# Side-chain substitutions in a minibinder against gluconate 5-dehydrogenase

The target is a bacterial gluconate 5-dehydrogenase: MPMEAWHKVLNVNVTGTFLMSKAAGRHMIRQKSGKIINIASVAGLKGTDPRFMDTIGYNTSKGAIVTFTKDLAAKWGPDNVHVNAIAPGFFPTKMSKGLLDQGKEMVLDRTPLRRLGGEEDLMGAALFLASRASDYVTGEILSVDGGMNAV

The starting binder has 66 residues: SPIKAIRRVVRAHIKAQELMPEHPDDPEAFDPGKILGGLFKNEDGEDVFIQTARLLKKGESDDDLN

The predicted pose of the binder on its target:
Amino acid sequence: MPMEAWHKVLNVNVTGTFLMSKAAGRHMIRQKSGKIINIASVAGLKGTDPRFMDTIGYNTSKGAIVTFTKDLAAKWGPDNVHVNAIAPGFFPTKMSKGLLDQGKEMVLDRTPLRRLGGEEDLMGAALFLASRASDYVTGEILSVDGGMNAV
Amino acid sequence: SPIKAIRRVVRAHIKAQELMPEHPDDPEAFDPGKILGGLFKNEDGEDVFIQTARLLKKGESDDDLN
């Protein structure tokens, strides 16, 4: 991976998340109320097979979001600001729908629920983390991945 | 609405996962240094900010996420 591409991925994903969290968090800390939901990835929790996903910079940047979420939750919890992340699994893509069905089969073989994710699988997790139902949940990395990270 | 804000961020993540394997080493495939975020109030009036990395091909817009 070229150095320029590596720096750009980290600047977009990690530094960008930091800057936006800082902006949103300033208001939330002042009012002693707020919830931040980051989107990580199963690719940030474990390595991915390069036949399906060969994206070391992206994967590394999503791993950084995990620690960032936990540390920010620890620091902003006293101000009643919750910081959590969703770690999604894999979704249907152009690659998994075409002649490269091998990638889909590899993902399904590693996924206990034996299906790819859909948009609605993430909506429920986000609504839970956005609501008072999660008022005792902070610093959590919630995997929505069909069980992939469990095995 | 909360549902619309969340859905846009969720779709942005799914789109980034689709595009990333096409151009993993190309710095020009990333546009720009932005996070896609949604700020909304939940049912209890609390502010919620949901965010993800955005990856768009040059010339694409966020309108596809609506």
């Amino acid at each position: 991976m070229p150095m320029e591409a590596w720096h750009k991925v980290l600047n977009v994903n990690v530094t960008g998340t930091f800057l936006m969290s800082k902006a949103a968090g300033r208001h939330m800390i002042r009012q002693k109320s707020g919830k931040i939901i980051n989107i990580a990835s199963v690719a940030g929790l474990k390595g991915t097979d390069p036949r399906f996903m060969d994206t070391i910079g992206y994967n590394t940047s999503k791993g950084a979001i995990v620690t960032f979420t936990k540390d920010l939750a620890a620091k902003w919890g006293p101000d009643n600001v919750h910081v959590n992340a969703i770690a999604p699994g894999f979704f249907p893509t152009k690659m998994s729908k075409g002649l490269l069905d091998q990638g889909k089969e590899m993902v399904l073989d590693r996924t206990p629920l034996r299906r790819l994710g859909g948009e609605e699988d993430l909506m429920g997790a986000a609504l839970f983390l956005a609501s008072r139902a999660s008022d005792y949940v902070t610093g959590e990395i919630l995997s929505v991945d069909g069980g992939m990270n469990a095995v | 609405s909360p549902i619309k804000a969340i859905r846009r961020v969720v779709r942005a993540h799914i789109k980034a996962q689709e595009l990333m394997p096409e151009h993993p080493d190309d710095p020009e495939a990333f546009d720009p240094g932005k996070i896609l975020g949604g700020l909304f109030k939940n049912e209890d009036g609390e502010d919620v900010f949901i965010q993800t990395a955005r990856l768009l091909k040059k010339g694409e817009s966020d309108d596809d996420l609506n």

The binder's second strand pairs with the backbone of target K35, I37 and I39. Its first helix lies across target residues 88–94 and the helical surface from E119 to L127. The loop and strand that follow this helix face a target helix running through K8, V9, V12 and M20.

All structures and binding changes here are computed predictions, not measurements. Each design makes one substitution in the parent, the best binder up to that point, and is compared with it.

## E46D

Shortening binder E46 to aspartate is predicted to be harmless. The glutamate, on the second strand, lies along target residues 33–35, with a hydrogen bond to the G34 backbone and a salt bridge to K35. Aspartate trades these for a hydrogen bond to target S33, but also escapes the like charge of target D135, which may offset the loss. The parent keeps E46.

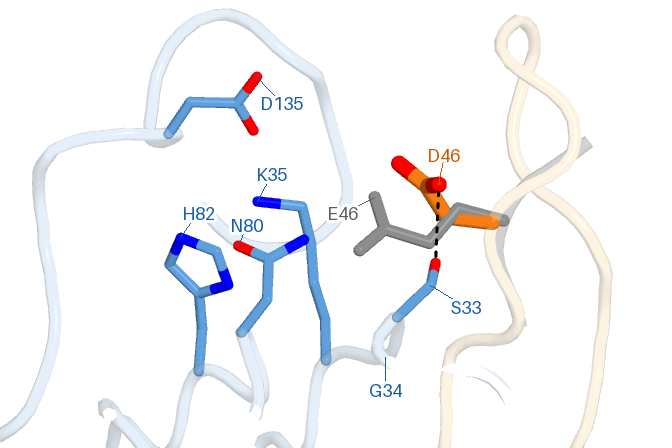
E46D, with the old side chain in gray, the new one in orange, and target residues including S33, G34, K35 and D135 in blue. In every panel, a dashed line is a polar contact in that particular model; the description keeps to bonds found in a majority of the models.

## Q17M

With Q17M in the first helix, the modelled interaction is essentially unchanged. Glutamine hydrogen-bonds to the backbone of target G89 and F91 and rests on F90, whereas methionine lies against target Y58 and F90. Nonpolar contact seems to compensate for the lost bonds, and Q17 stays.

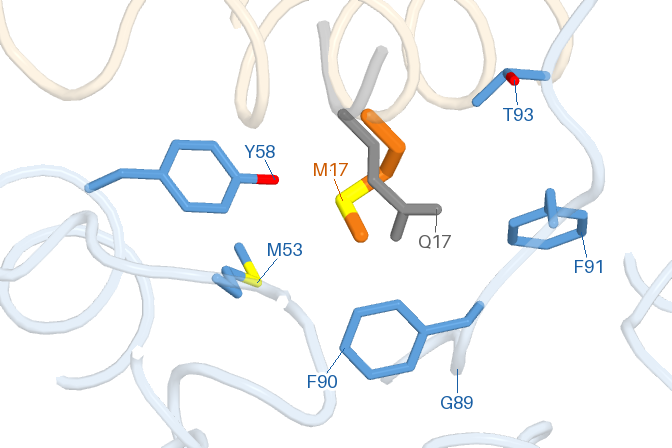
Q17M beside target Y58, G89, F90 and F91.

## H13F

H13F is expected to leave affinity about where it is. Phenylalanine keeps this helix position's contacts with target I39 and P88 and adds S41 and F91, while binder E46 loses its salt bridge to target K35. The substitution is not carried forward.

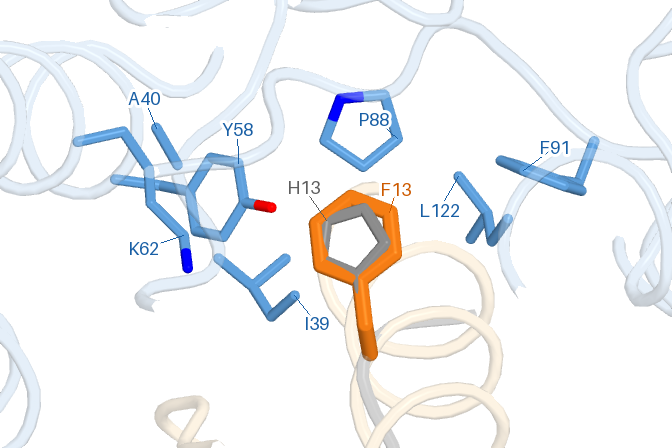
H13F among target I39, P88 and F91.

## I6V

The I6V design is predicted to bind about as well as the parent. Isoleucine reaches from the first helix to target M123, A126 and L127, and valine only to M123, so the other contacts appear dispensable. The starting sequence remains the parent.

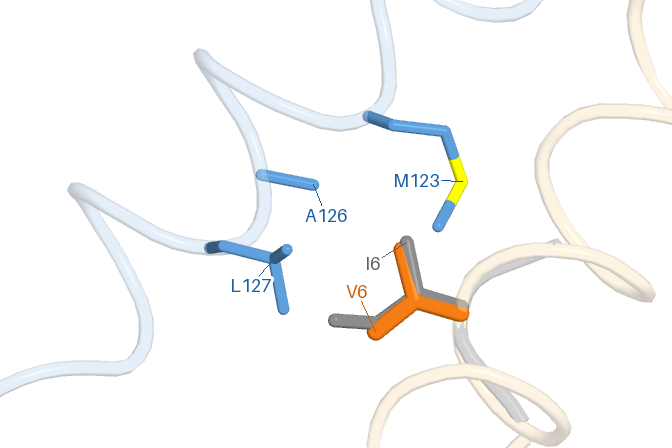
I6V facing target M123, A126 and L127.

## A53M

A53M is predicted to be helpful and becomes the parent. At the end of the second strand, alanine touches only target N13. Methionine extends to target V9, V12 and Y58 as well, and binder I3 picks up target M123. The long, flexible side chain probably covers hydrophobic surface that a methyl group cannot reach.

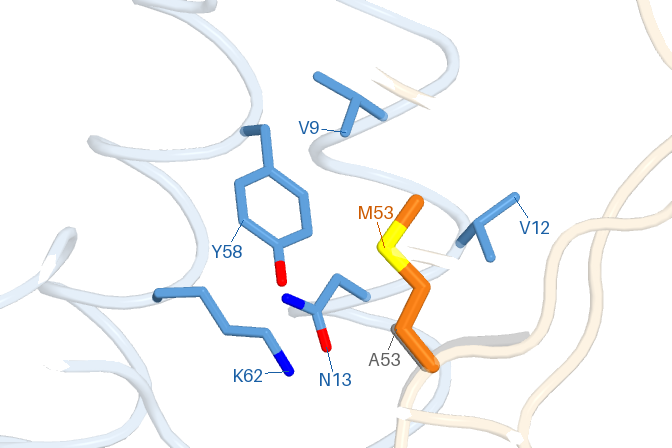
A53M with target V9, V12, N13 and Y58.

## K34V

The modelled interaction gets weaker with K34V, so lysine stays. Both residues only graze target V12 from the first strand, and local contacts do not explain the result. Elsewhere, binder I3, M20 and D25 lose target L127, T55 and P2, respectively, suggesting a shift in how the binder sits.

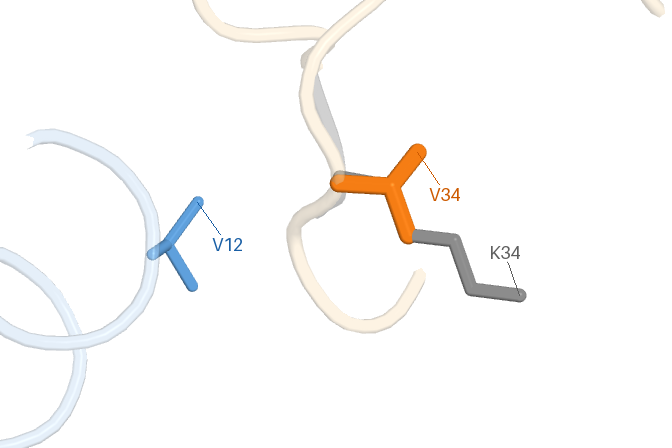
K34V next to target V12.

## Q51F

Q51F is expected to reduce affinity and is set aside. From the second strand, glutamine hydrogen-bonds to target S21 and N38 while its backbone pairs with I37 and I39. Phenylalanine contacts target T17, M20 and N38, but loses both side-chain bonds and the backbone bond to I39. This spot seems to need an amide's donor and acceptor, and the ring may also disturb the strand pairing.

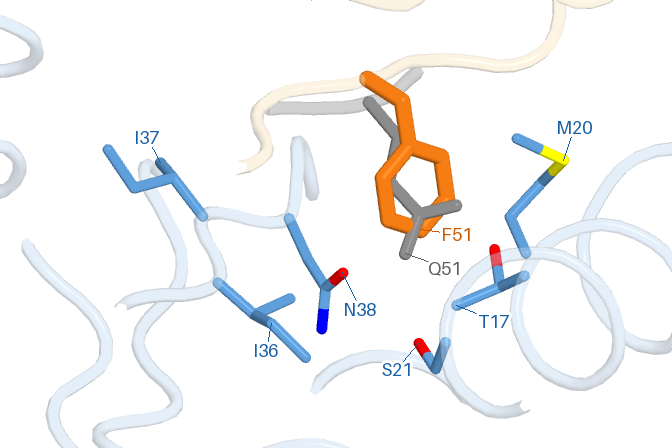
Q51F amid target T17, M20, S21, I37 and N38.

## D26N

D26N is predicted to bind far worse, and the parent is unchanged. The loop aspartate only brushes target A5, and asparagine has no persistent target contact. Neighbouring binder P27, however, loses its backbone hydrogen bond to target K8, and binder I3 leaves target M123 and L127. The carboxylate may help hold the loop in shape, since its direct contacts cannot account for so large an effect.

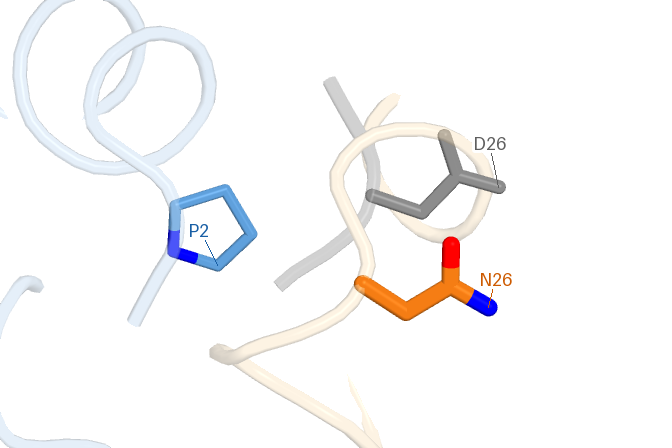
D26N shown with target P2.

## G33P

G33P is expected to enhance affinity, and it joins A53M in the parent. The loop glycine hardly reaches target V12, whereas the proline ring sits against both K8 and V12. Added nonpolar surface and a stiffer backbone could each contribute. Farther away, binder T52 gains a hydrogen bond to target K62, and binder D44 loses a salt bridge to target R132.

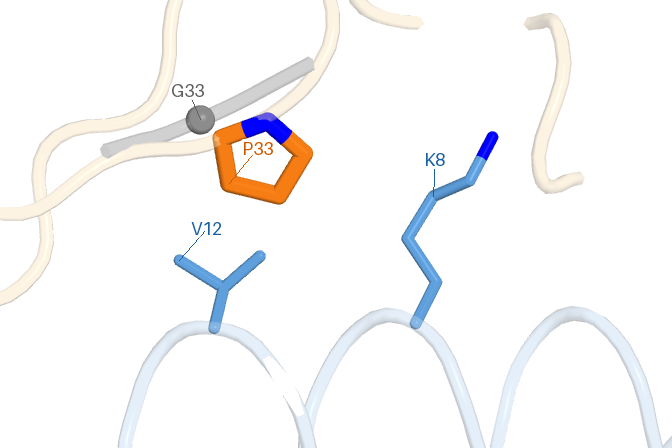
G33P alongside target K8 and V12.

## F49D

F49D is predicted to be very harmful and is dropped. On the second strand, phenylalanine covers target M20 and A24. Aspartate keeps the backbone pairing and the A24 contact but loses M20, and nearby binder I35 and Q51 lose target G16 and T17, respectively. The likely cost is putting a charge on a hydrophobic patch while leaving part of it uncovered.

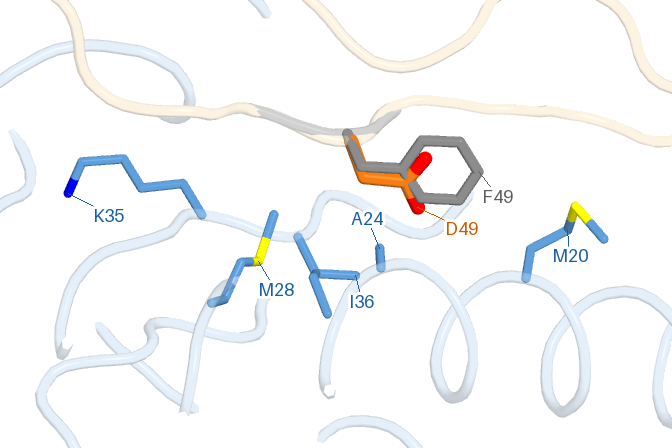
F49D near target M20, A24, K35 and I36.

## H23Y

With H23Y the modelled interaction gets stronger, making A53M/G33P/H23Y the parent. Histidine, near the end of the first helix, has no lasting contact with the target. Tyrosine lies on target A5 and V9, while binder M20 gains target V9 and binder I35 gains target V12. The larger ring plausibly extends the hydrophobic cover that binder P33 and M53 give the same target helix.

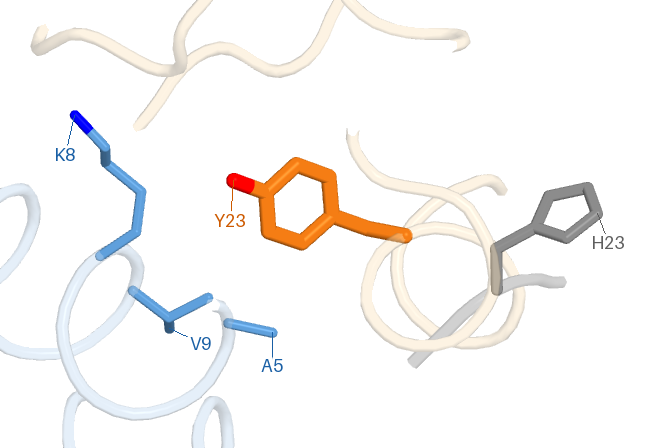
H23Y beside target A5, K8 and V9.

## I14V

Trimming binder I14 to valine is predicted to be harmless. This helix position keeps target F91 but no longer reaches E119, and binder R7 also stops packing against that glutamate. These contacts with E119 appear to matter little. The parent retains isoleucine.

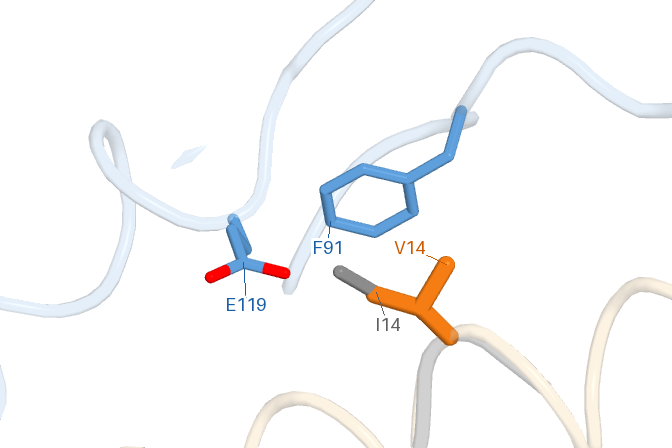
I14V with target F91 and E119.

## Q17M revisited

On the current parent, Q17M again makes no appreciable difference to predicted binding. Methionine now touches target M53 and F91 as well as Y58 and F90. Even this broader packing seems only to balance the lost hydrogen bonds to the target backbone, so glutamine remains.

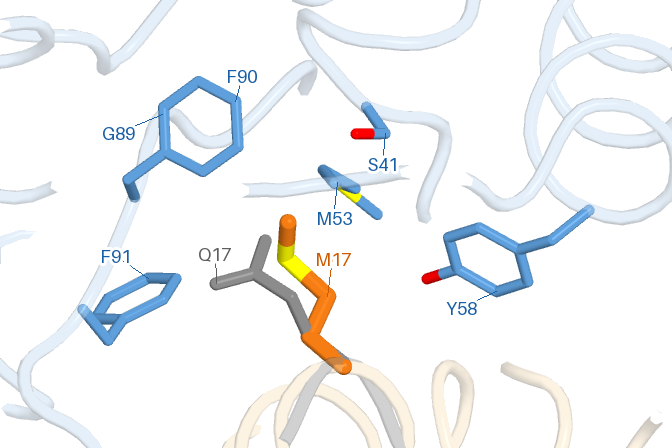
Q17M among target M53, Y58, F90 and F91.

## R11K

R11K is expected to be neutral for affinity and is not adopted. Lysine still leans from the first helix onto target E119, but without arginine's salt bridge. The position stays positively charged, which may be enough beside this acidic residue.

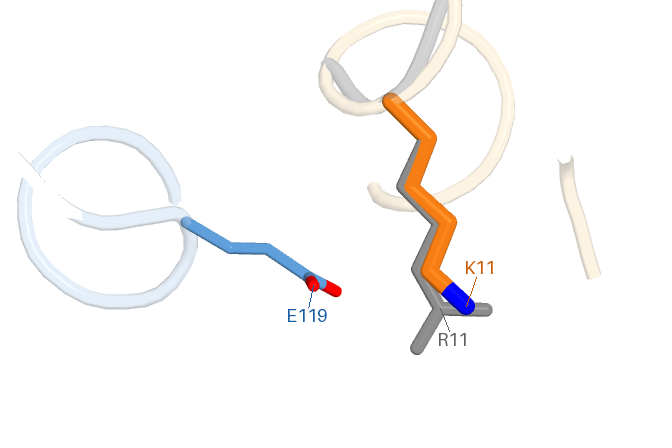
R11K facing target E119.

## P24L

The modelled interaction holds steady with P24L. Proline, late in the first helix, touches target M1, and leucine adds target A5 and T55. Several contacts form elsewhere, while binder T52 loses its hydrogen bond to target K62. The extra packing brings no clear gain, and P24 is kept.

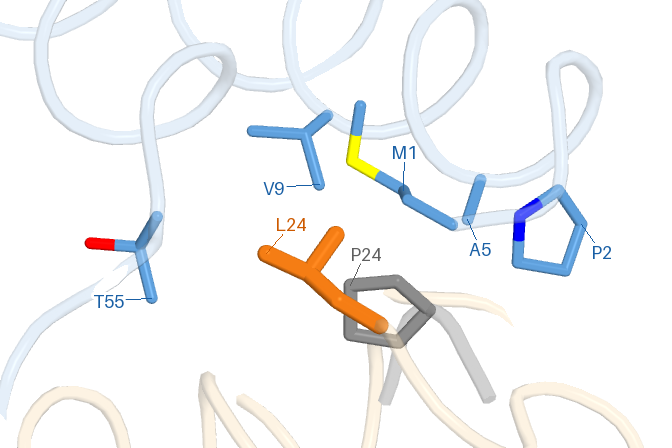
P24L near target M1, A5 and T55.

## F49W

The F49W design is predicted to bind much like the parent, which keeps phenylalanine. Tryptophan preserves the strand pairing, still covers target M20 and A24, and adds I36, although binder I35 loses target V12. Taken with F49D, this suggests that the patch needs hydrophobic cover and that a phenyl ring already supplies enough.

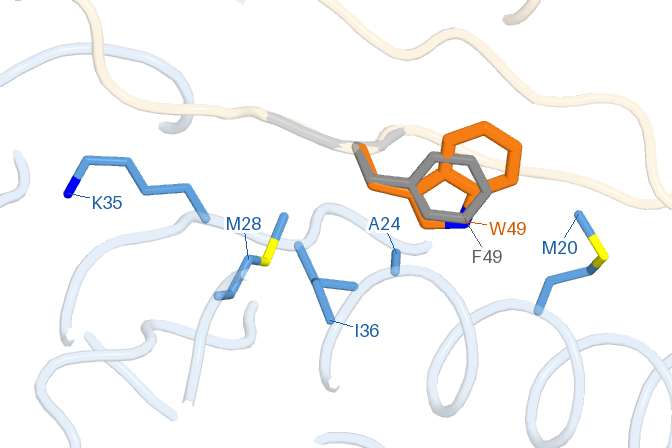
F49W with target M20, A24 and I36.

## Q17F

Q17F leaves expected affinity about the same and is not retained. The ring contacts target M53, F90, F91 and T93 at the expense of glutamine's hydrogen bonds, and binder T52 loses its bond to target K62. As with methionine, nonpolar packing appears to be an even exchange.

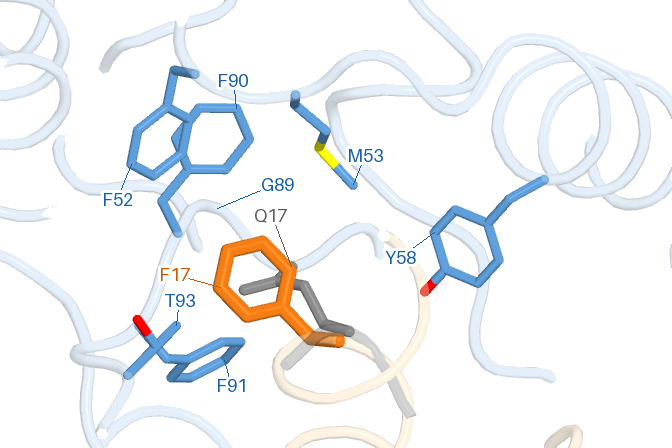
Q17F among target M53, F90, F91 and T93.

## A53M/G33P/H23Y

The best design of the series carries A53M/G33P/H23Y. Its interface is modelled with confidence, and it is predicted to bind far better than the starting binder.

Its sequence is: SPIKAIRRVVRAHIKAQELMPEYPDDPEAFDPPKILGGLFKNEDGEDVFIQTMRLLKKGESDDDLN

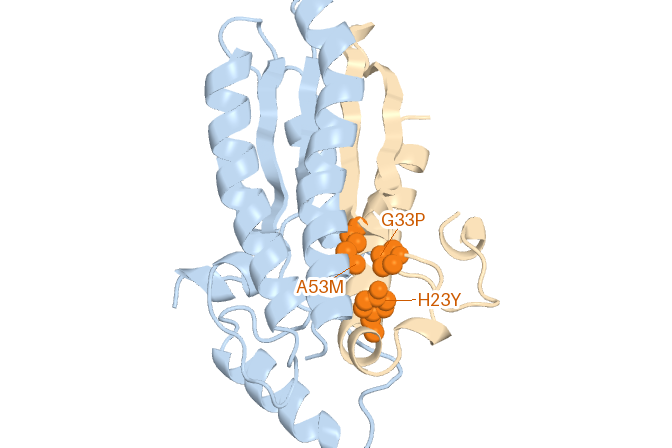
The whole complex, with the target in pale blue, the binder in pale orange, and binder Y23, P33 and M53 as orange spheres.

## What this target wants from a binder

The predictions favor a binder strand paired with target K35, I37 and I39, with side chains matched to the surface beside it. Binder position 49 suits an aromatic ring, phenylalanine or tryptophan, over target M20 and A24. Position 51 suits a glutamine that can hydrogen-bond to target S21 and N38.

They also favor nonpolar cover on the target helix from A5 to N13, which every predicted improvement touches: tyrosine at binder position 23, proline at 33 and methionine at 53. Other positions in the binder's first helix are more forgiving, with valine tolerated at 6 and 14, lysine at 11, phenylalanine at 13, methionine or phenylalanine at 17, and leucine at 24.

The modelled results argue against an acidic residue at binder position 49 and a bulky ring at 51. They also favor keeping binder D26 and K34: both make little contact with the target, yet D26N and K34V are predicted to weaken binding.